# An antibody Fv against Cytophagia phosphoribosylpyrophosphate synthetase

The starting design was an antibody Fv set against phosphoribosylpyrophosphate synthetase from Cytophagia (possibly a single domain of it), with both its heavy chain (HC) and light chain (LC) in contact. All structures and outcomes described here were computed, not measured.

Target: MMKTNEETLSQVMATLNERGYKEQFELTEDGVNALASKQKFKPTDLKIIKKYRFDGMTNPGDESTLYSLESKGGLKGTLVISGDVNSEEHQTVLNQIPEE

Starting design: VH: QVQLVQSGAEVKKPGASVKVSCKASGYTFTGYNLNWMRQAPGQGLEWMGWINPKTGEPTYADKFQGRVTFTLDTSISTAYMELSRLRSDDTAVYYCARNSQGLVWGAYWGQGTLVTVSS VL: DVVMTQSPLSLPVTLGQPASISCRSSQSLLYRKGIIYLHWYLQKPGQSPQLLIYLVFLRFSGVPDRFSGSGSGTDFTLKISRVEAEDVGVYYCMQTLQGTATFGQGTKLEIK

Predicted structure:
């Protein structure tokens, strides 16, 4: 993924929200939780629509990646992952989510 | 459902130490950083630091460096905050709070633990 | 240290009217071109604080859309488009630049 985006993370998330990506997702060790709807998903129930990379973390070497996700049932939302903090089990789950 | 349940209120004398626990449930304990905050009666919130429960690595606010220690017992999904050499101005409600991924600080809070330091 | 200054410290409002709370940081909260590290919390009477807005603009899960954040650099604003009775409490801004945190002094919102 090339770093060609000059927008801030907040600006991109606001744009995605306007386009219907209103859910907020978080990774668990075996899947993905939707925070607002309280739904739990297997990684294969979701699809990465787009990735956005940001040089915005305060810790050296950290990057943030924003994912727009859609579920098989049409739920749309975003997932934000910073660097590698608390990331090994979560990275495994993230790698299992199909890309479009 | 994410829950953070803290230990009960404590009364301590100046010079003593206090250890507050924060038991997590409803999520994978090692997957999210935990903050500690406090709030003196009638006052604002004050951040004390945070701990990475995967690595056990803490970061302490400068004001508390040398007096506060964050520890964990991952086998029971519990974090601890110990504050030593207590003074009367350490009287406060102490909170633990969990982050979420991707820069969301203090997404879920414990109920608070009143620590009263009096002679 | 980054100093966070809120105004007003006390904010009486009429039910159904808008409210606005200002927060100013002693240095820019924009890290490079990527992220602005400013967040808002509400502490309702007798309760633990709750996250309202993170990264200046983003409503946390379950927060009503009458809450909005704005600002850049050092000057930030939380707005409530129509104040409801359940909005009473103390509002705090918080910065997380450089991996540590500092709260503003708080703004007590009351219904007059």

Numbering runs sequentially along each chain, without an antibody scheme. Binder residues carry HC or LC, and unprefixed residues are the target's.

HC Tyr32, HC Arg98 and HC Ser100 converged on Glu26, while the tip of CDR-H3 lay along Val80 and Ser82. CDR-L1 reached Leu9 and Met57, and CDR-L2 met Gln24 and the helix bearing Ser10 and Met13. Each variant was built on the incumbent, the best design so far, and compared with it.

## CDR-H1 and the Ser10 helix

Variant 1 combined HC G31D and HC Y32F. The glycine had grazed Asn86 and His90, and the tyrosine had hydrogen-bonded to Glu26 and the Leu27 backbone. The pair was computed to be unfavorable. No reliable pose emerged, so an acid placed near target glutamates and the missing hydroxyl were only possible causes.

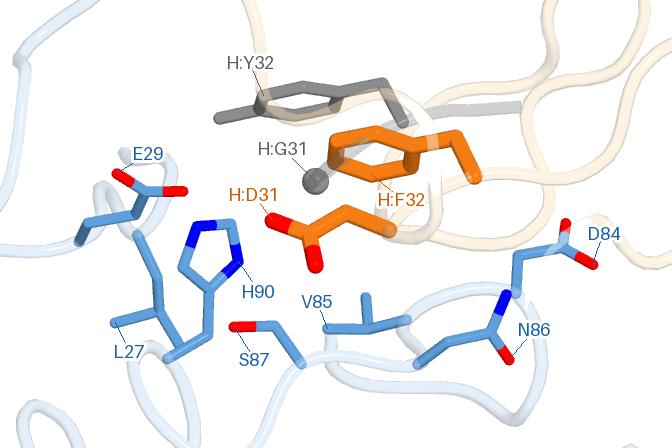
HC G31D and HC Y32F near Leu27, Asn86 and His90, with old side chains gray, new ones orange and target residues blue. Only one of the repeated predictions is pictured each time, with dashes for its possible hydrogen bonds; the description keeps to bonds found in a majority of the models.

Variant 2 made LC F57L, replacing a ring that rested against Ser10. The modelled interface improved, and this became the incumbent. Leucine touched both Ser10 and Gln11, suggesting that a smaller aliphatic group fitted the helix surface better, although contacts elsewhere also changed.

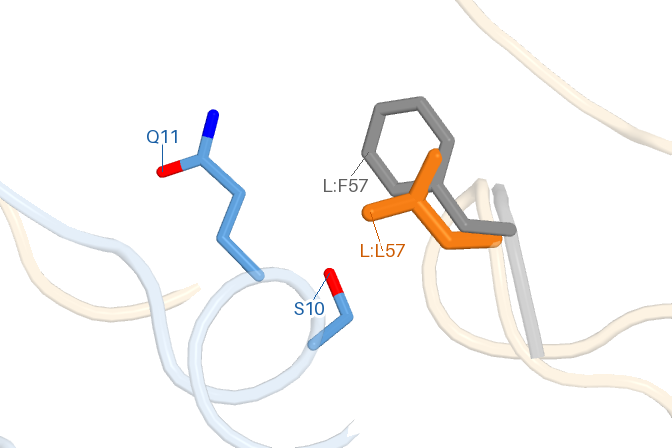
LC F57L beside Ser10 and Gln11.

## The light chain at Met57 and Leu9, and the CDR-H3 tip

Variant 3 carried LC Y37L, at a tyrosine hydrogen-bonded to the Met57 backbone. It came out far behind in the prediction. The Fv could not be placed reliably; leucine lacked both the hydroxyl and the ring, which may have supported the neighbouring loops.

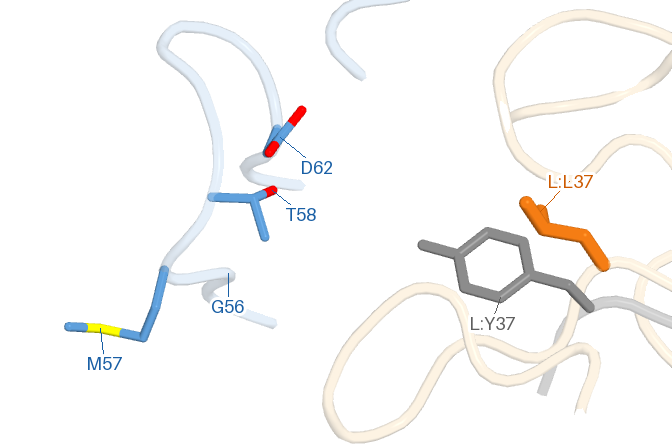
LC Y37L with Gly56, Met57, Thr58 and Asp62.

Variant 4 paired LC G34F with LC T96Q. The glycine had shared a backbone hydrogen bond with Leu9, while the threonine had no persistent target contact. The modelled interface deteriorated. Phenylalanine kept that bond and reached Phe54, and glutamine found no partner. HC Gly102 lost its bond to Val80, but the contacts offered no clear explanation.

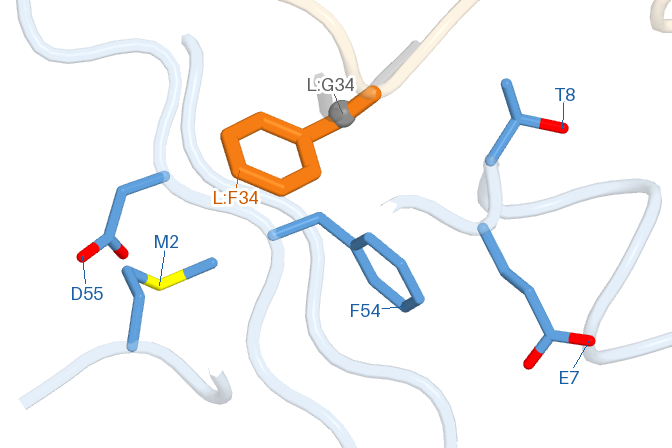
LC G34F near Glu7, Thr8 and Phe54.

In variant 5, HC G102V and LC L55K replaced residues whose backbones bonded to Val80 and Ser10, respectively. The combination was computed to be strongly unfavorable. It gave no dependable pose. Crowding at the CDR-H3 tip or a charge against the helix could have been responsible.

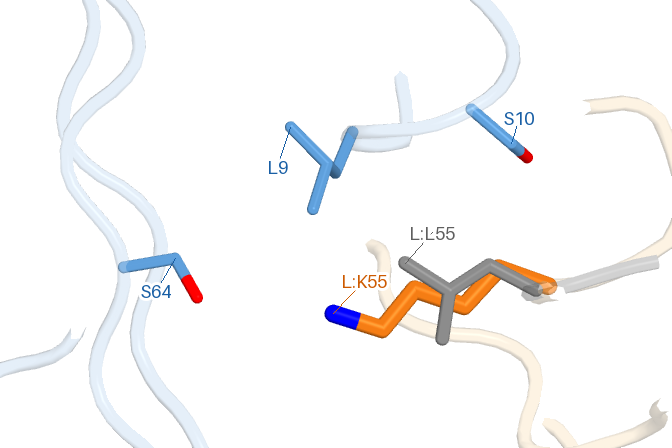
LC L55K near Leu9, Ser10 and Ser64.

## The surface around Glu29 and Glu26

Variant 6 introduced HC T28K and HC G31F. The threonine had hydrogen-bonded to Glu29, and the glycine had no lasting contact. This design came out ahead in the prediction, and both substitutions were carried forward. Lysine formed a salt bridge with Glu29, the ring settled against Leu27, Thr28, Glu29, Glu89 and His90, and HC Lys54 gained a salt bridge to Glu89. Filling vacant space and complementing an acidic surface were both plausible benefits, though their shares were not separated.

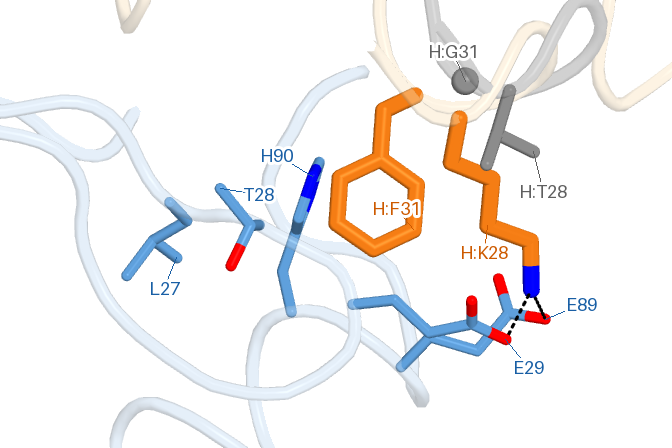
HC G31F and HC T28K with Leu27, Thr28, Glu29, Glu89 and His90.

Variant 7 combined HC R98K, LC Y37M and LC L57Q. The old residues had, in turn, paired with Glu26, bonded to and leaned on Met57, and touched Ser10. The modelled interface deteriorated sharply. Lysine kept the salt bridge and glutamine bonded to the Ser10 backbone, but methionine lost hold of the target and the pose shifted. As in variant 3, removing LC Tyr37 was a likely cause.

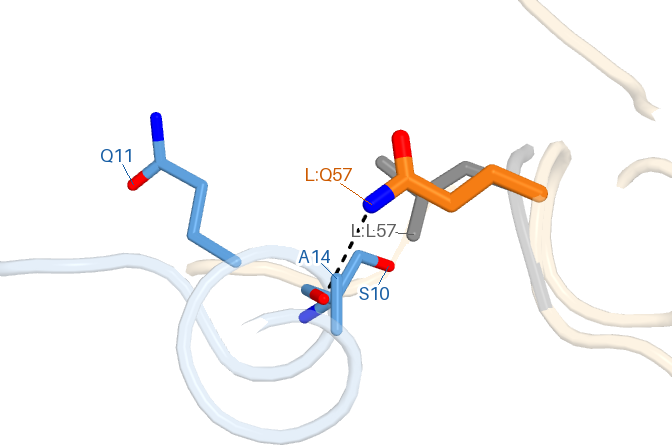
LC L57Q beside Ser10, Gln11 and Ala14.

## CDR-L1 at the Asp55 loop

Variant 8 made LC Y31V, where the ring had lain across Asp55, Gly56 and Met57. The prediction was essentially level, and the incumbent stayed. Valine still reached Gly56 and Met57, so the ring appeared dispensable. LC Tyr37 also lost its bond to Met57, hinting that this bond alone did not explain that tyrosine's value.

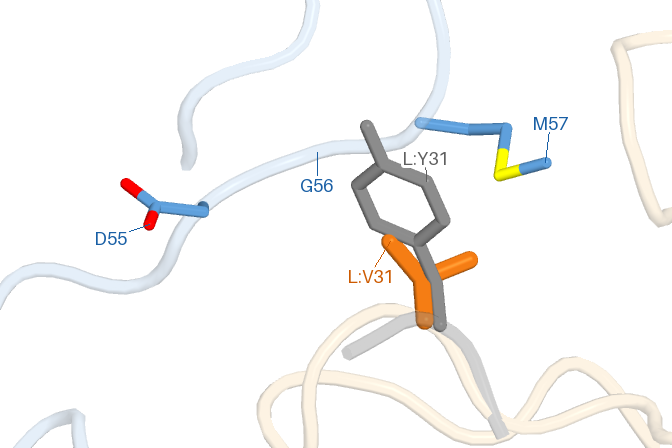
LC Y31V with Asp55, Gly56 and Met57.

## CDR-H1 and CDR-H3 around Leu27

Variant 9 carried HC Y32A, at a tyrosine that contacted Glu26 and Val85 and bonded to the Leu27 backbone. The substitution was computed to be unfavorable. Alanine made no lasting contact, and the links from HC Ser100 to Glu26 and HC Lys54 to Glu89 disappeared. The tyrosine probably helped seat the surrounding loops.

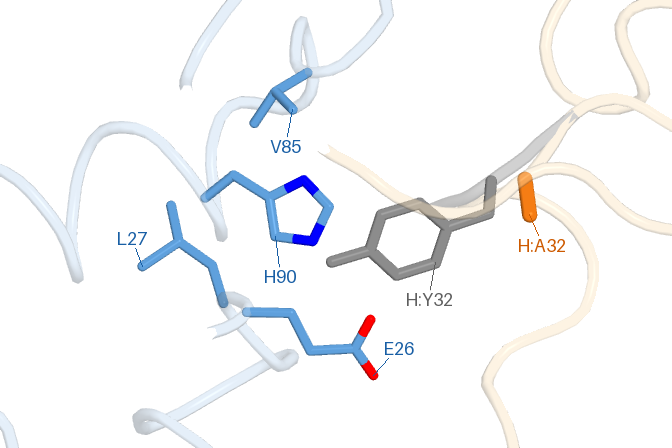
HC Y32A near Glu26, Leu27, Val85 and His90.

Variant 10 brought together HC F31G, HC Y32N and HC Q101N. The two rings had covered the surface from Glu26 to Glu29, and the glutamine had bridged the Leu27 and Val80 backbones. The result fell far behind in the prediction. HC Gly31 and HC Asn32 only brushed the target, and HC Asn101 kept just the Val80 bond. The shorter residues apparently could not span the site.

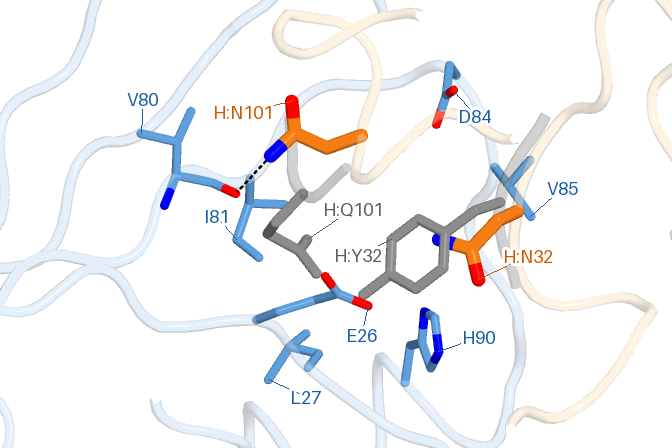
HC Q101N and HC Y32N with Glu26, Leu27, Val80 and Val85.

Variant 11 contained HC Y32F, HC S100T and LC L55V, at residues hydrogen-bonded to Leu27, Glu26 and Ser10, respectively. The modelled interface deteriorated. Valine preserved the backbone bond to Ser10, but the other two bonds were lost and HC Gln101 exchanged some of its contacts. A disturbed polar network around Glu26 was the likely cost.

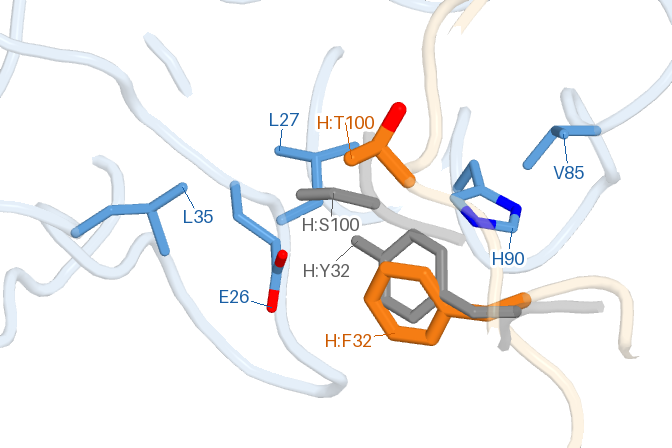
HC Y32F and HC S100T near Glu26, Leu27 and Val85.

Variant 12 paired HC F31W with HC G102T. The phenylalanine had sat between Leu27, Glu29 and His90, while the glycine had skimmed Val80, Ser82 and Val85. Together they were computed to be highly unfavorable. Tryptophan kept the ring's contacts, reached Val93 and bonded to Glu89. Threonine pressed on Val80, and its CDR-H3 neighbours lost Leu79 and Ser82. With variant 5, this suggested little room for a branched side chain at HC 102, though neither variant isolated it.

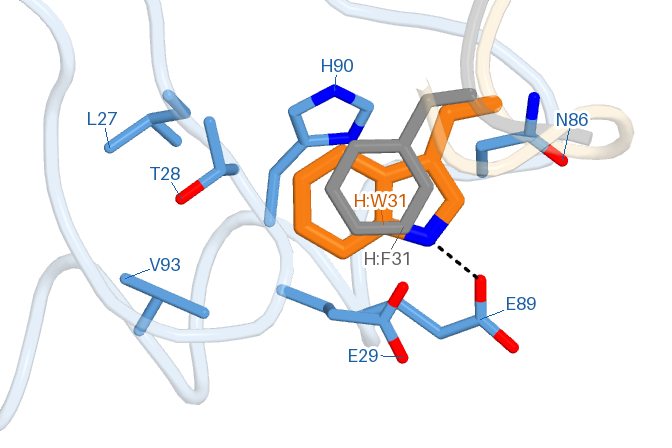
HC F31W among Leu27, Glu29, Glu89, His90 and Val93.

Variant 13 made HC K28T, HC F31R and LC G34N, changing the lysine paired with Glu29, the ring beside it and the glycine bonded to Leu9. It came out far behind the incumbent in the prediction. Threonine hydrogen-bonded to Glu29, arginine formed salt bridges with Glu29 and Glu89, and asparagine added contact with Phe54. However, HC Tyr32 lost Glu26 and Leu27, and HC Lys54 lost Glu89. The new charge pairs seemingly could not make up for the ring and the contacts around it.

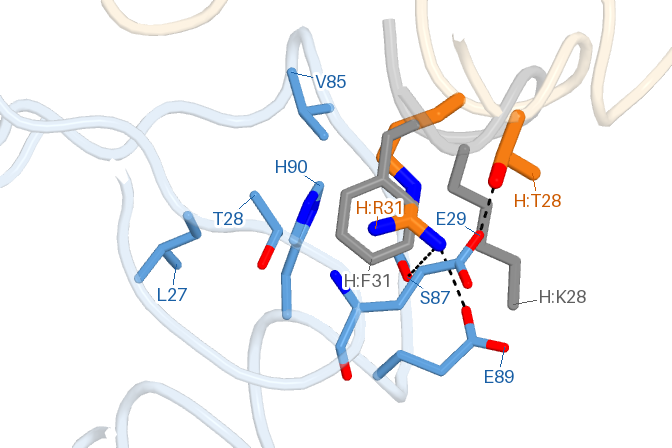
HC F31R and HC K28T with Glu29, Ser87, Glu89 and His90.

## The flanks of the interface

Variant 14 combined LC Y31W and LC L58R. The tyrosine had covered Asp55 through Met57, and the leucine had rested on Ser10 and Met13. This pair was computed to be unfavorable. Tryptophan kept its predecessor's contacts and bonded to the Gly56 backbone. Arginine retained Met13 but left Ser10 for Gln24 and the Lys22 backbone, so the helix may have been better served by a compact hydrophobic residue.

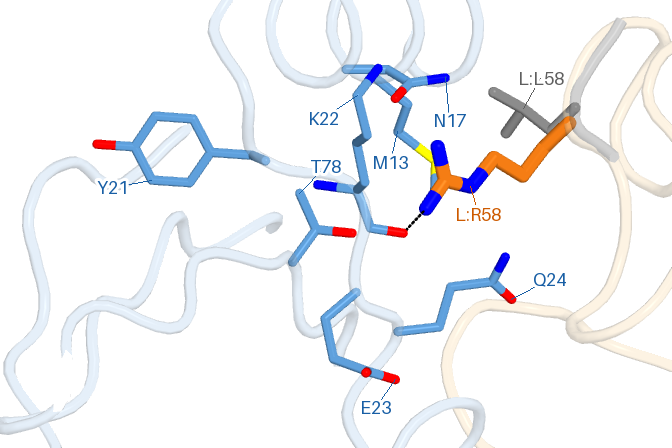
LC L58R near Met13, Lys22 and Gln24.

Variant 15 introduced HC K54Y, LC Y31K and LC G34R. The old residues had paired with Glu89, covered Asp55 through Met57, and bonded to the Leu9 backbone, respectively. The modelled interface improved, and all three were kept. HC Tyr54 bonded to Glu88 and lay against Glu89, while LC Lys31 and LC Arg32 formed salt bridges with Asp62. LC Arg34 kept the Leu9 bond, paired with Glu6, bonded to the Glu7 backbone and touched Phe54. Charge matching with the acidic loops probably helped, but no single substitution could be credited.

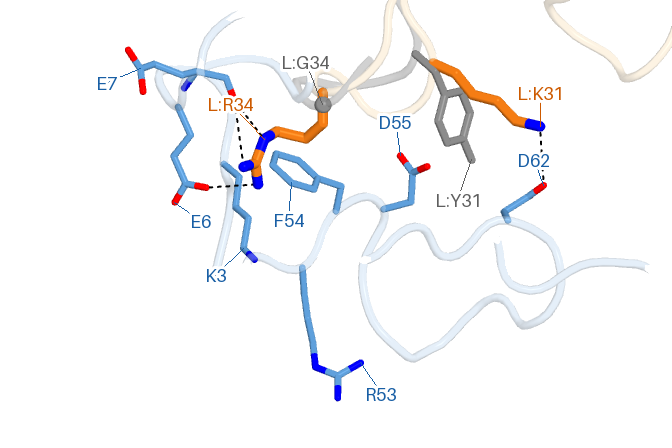
LC G34R and LC Y31K with Glu6, Glu7, Phe54 and Asp62.

## The whole interface

Variant 15 was the best design overall, far ahead of the start in the prediction and with a confidently modelled interface. It carried HC T28K, G31F and K54Y, together with LC Y31K, G34R and F57L.

Final design: VH: QVQLVQSGAEVKKPGASVKVSCKASGYKFTFYNLNWMRQAPGQGLEWMGWINPYTGEPTYADKFQGRVTFTLDTSISTAYMELSRLRSDDTAVYYCARNSQGLVWGAYWGQGTLVTVSS VL: DVVMTQSPLSLPVTLGQPASISCRSSQSLLKRKRIIYLHWYLQKPGQSPQLLIYLVLLRFSGVPDRFSGSGSGTDFTLKISRVEAEDVGVYYCMQTLQGTATFGQGTKLEIK

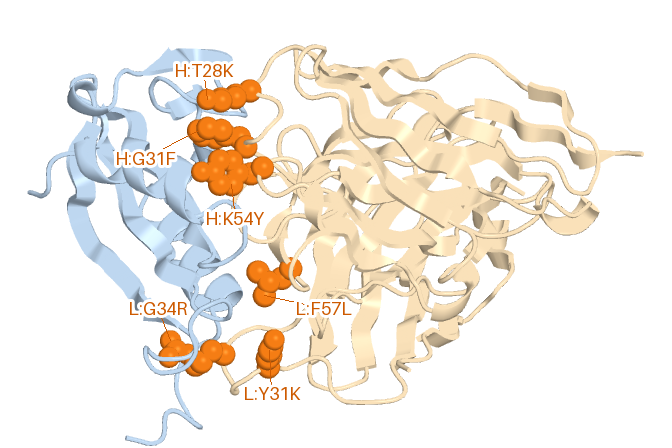
The final complex, with the target pale blue, the binder pale orange and side chains that differ from the start as orange spheres.

The predictions favored a core around Glu26 and Leu27, with phenylalanine filling space at HC 31 and HC Tyr32, HC Arg98, HC Ser100 and HC Gln101 supplying polar contacts. On the light chain they favored tyrosine at LC 37 and leucines at LC 55, 57 and 58 against the helix. Single substitutions supported HC Tyr32, LC Tyr37 and LC Leu57; the other preferences were inferred from combinations. Around this core, the favored design set basic side chains at HC 28, LC 31 and LC 34 against Glu29, Asp62 and Glu6, and tyrosine at HC 54 beside Glu88.

The predictions argued against shortening the core side chains or replacing LC Tyr37 and, less directly, against removing the HC Tyr32 hydroxyl, putting a branched residue at HC 102, or placing positive charge at HC 31, LC 55 or LC 58. Added contacts were no guarantee of better predicted binding, especially when the core lost contacts of its own.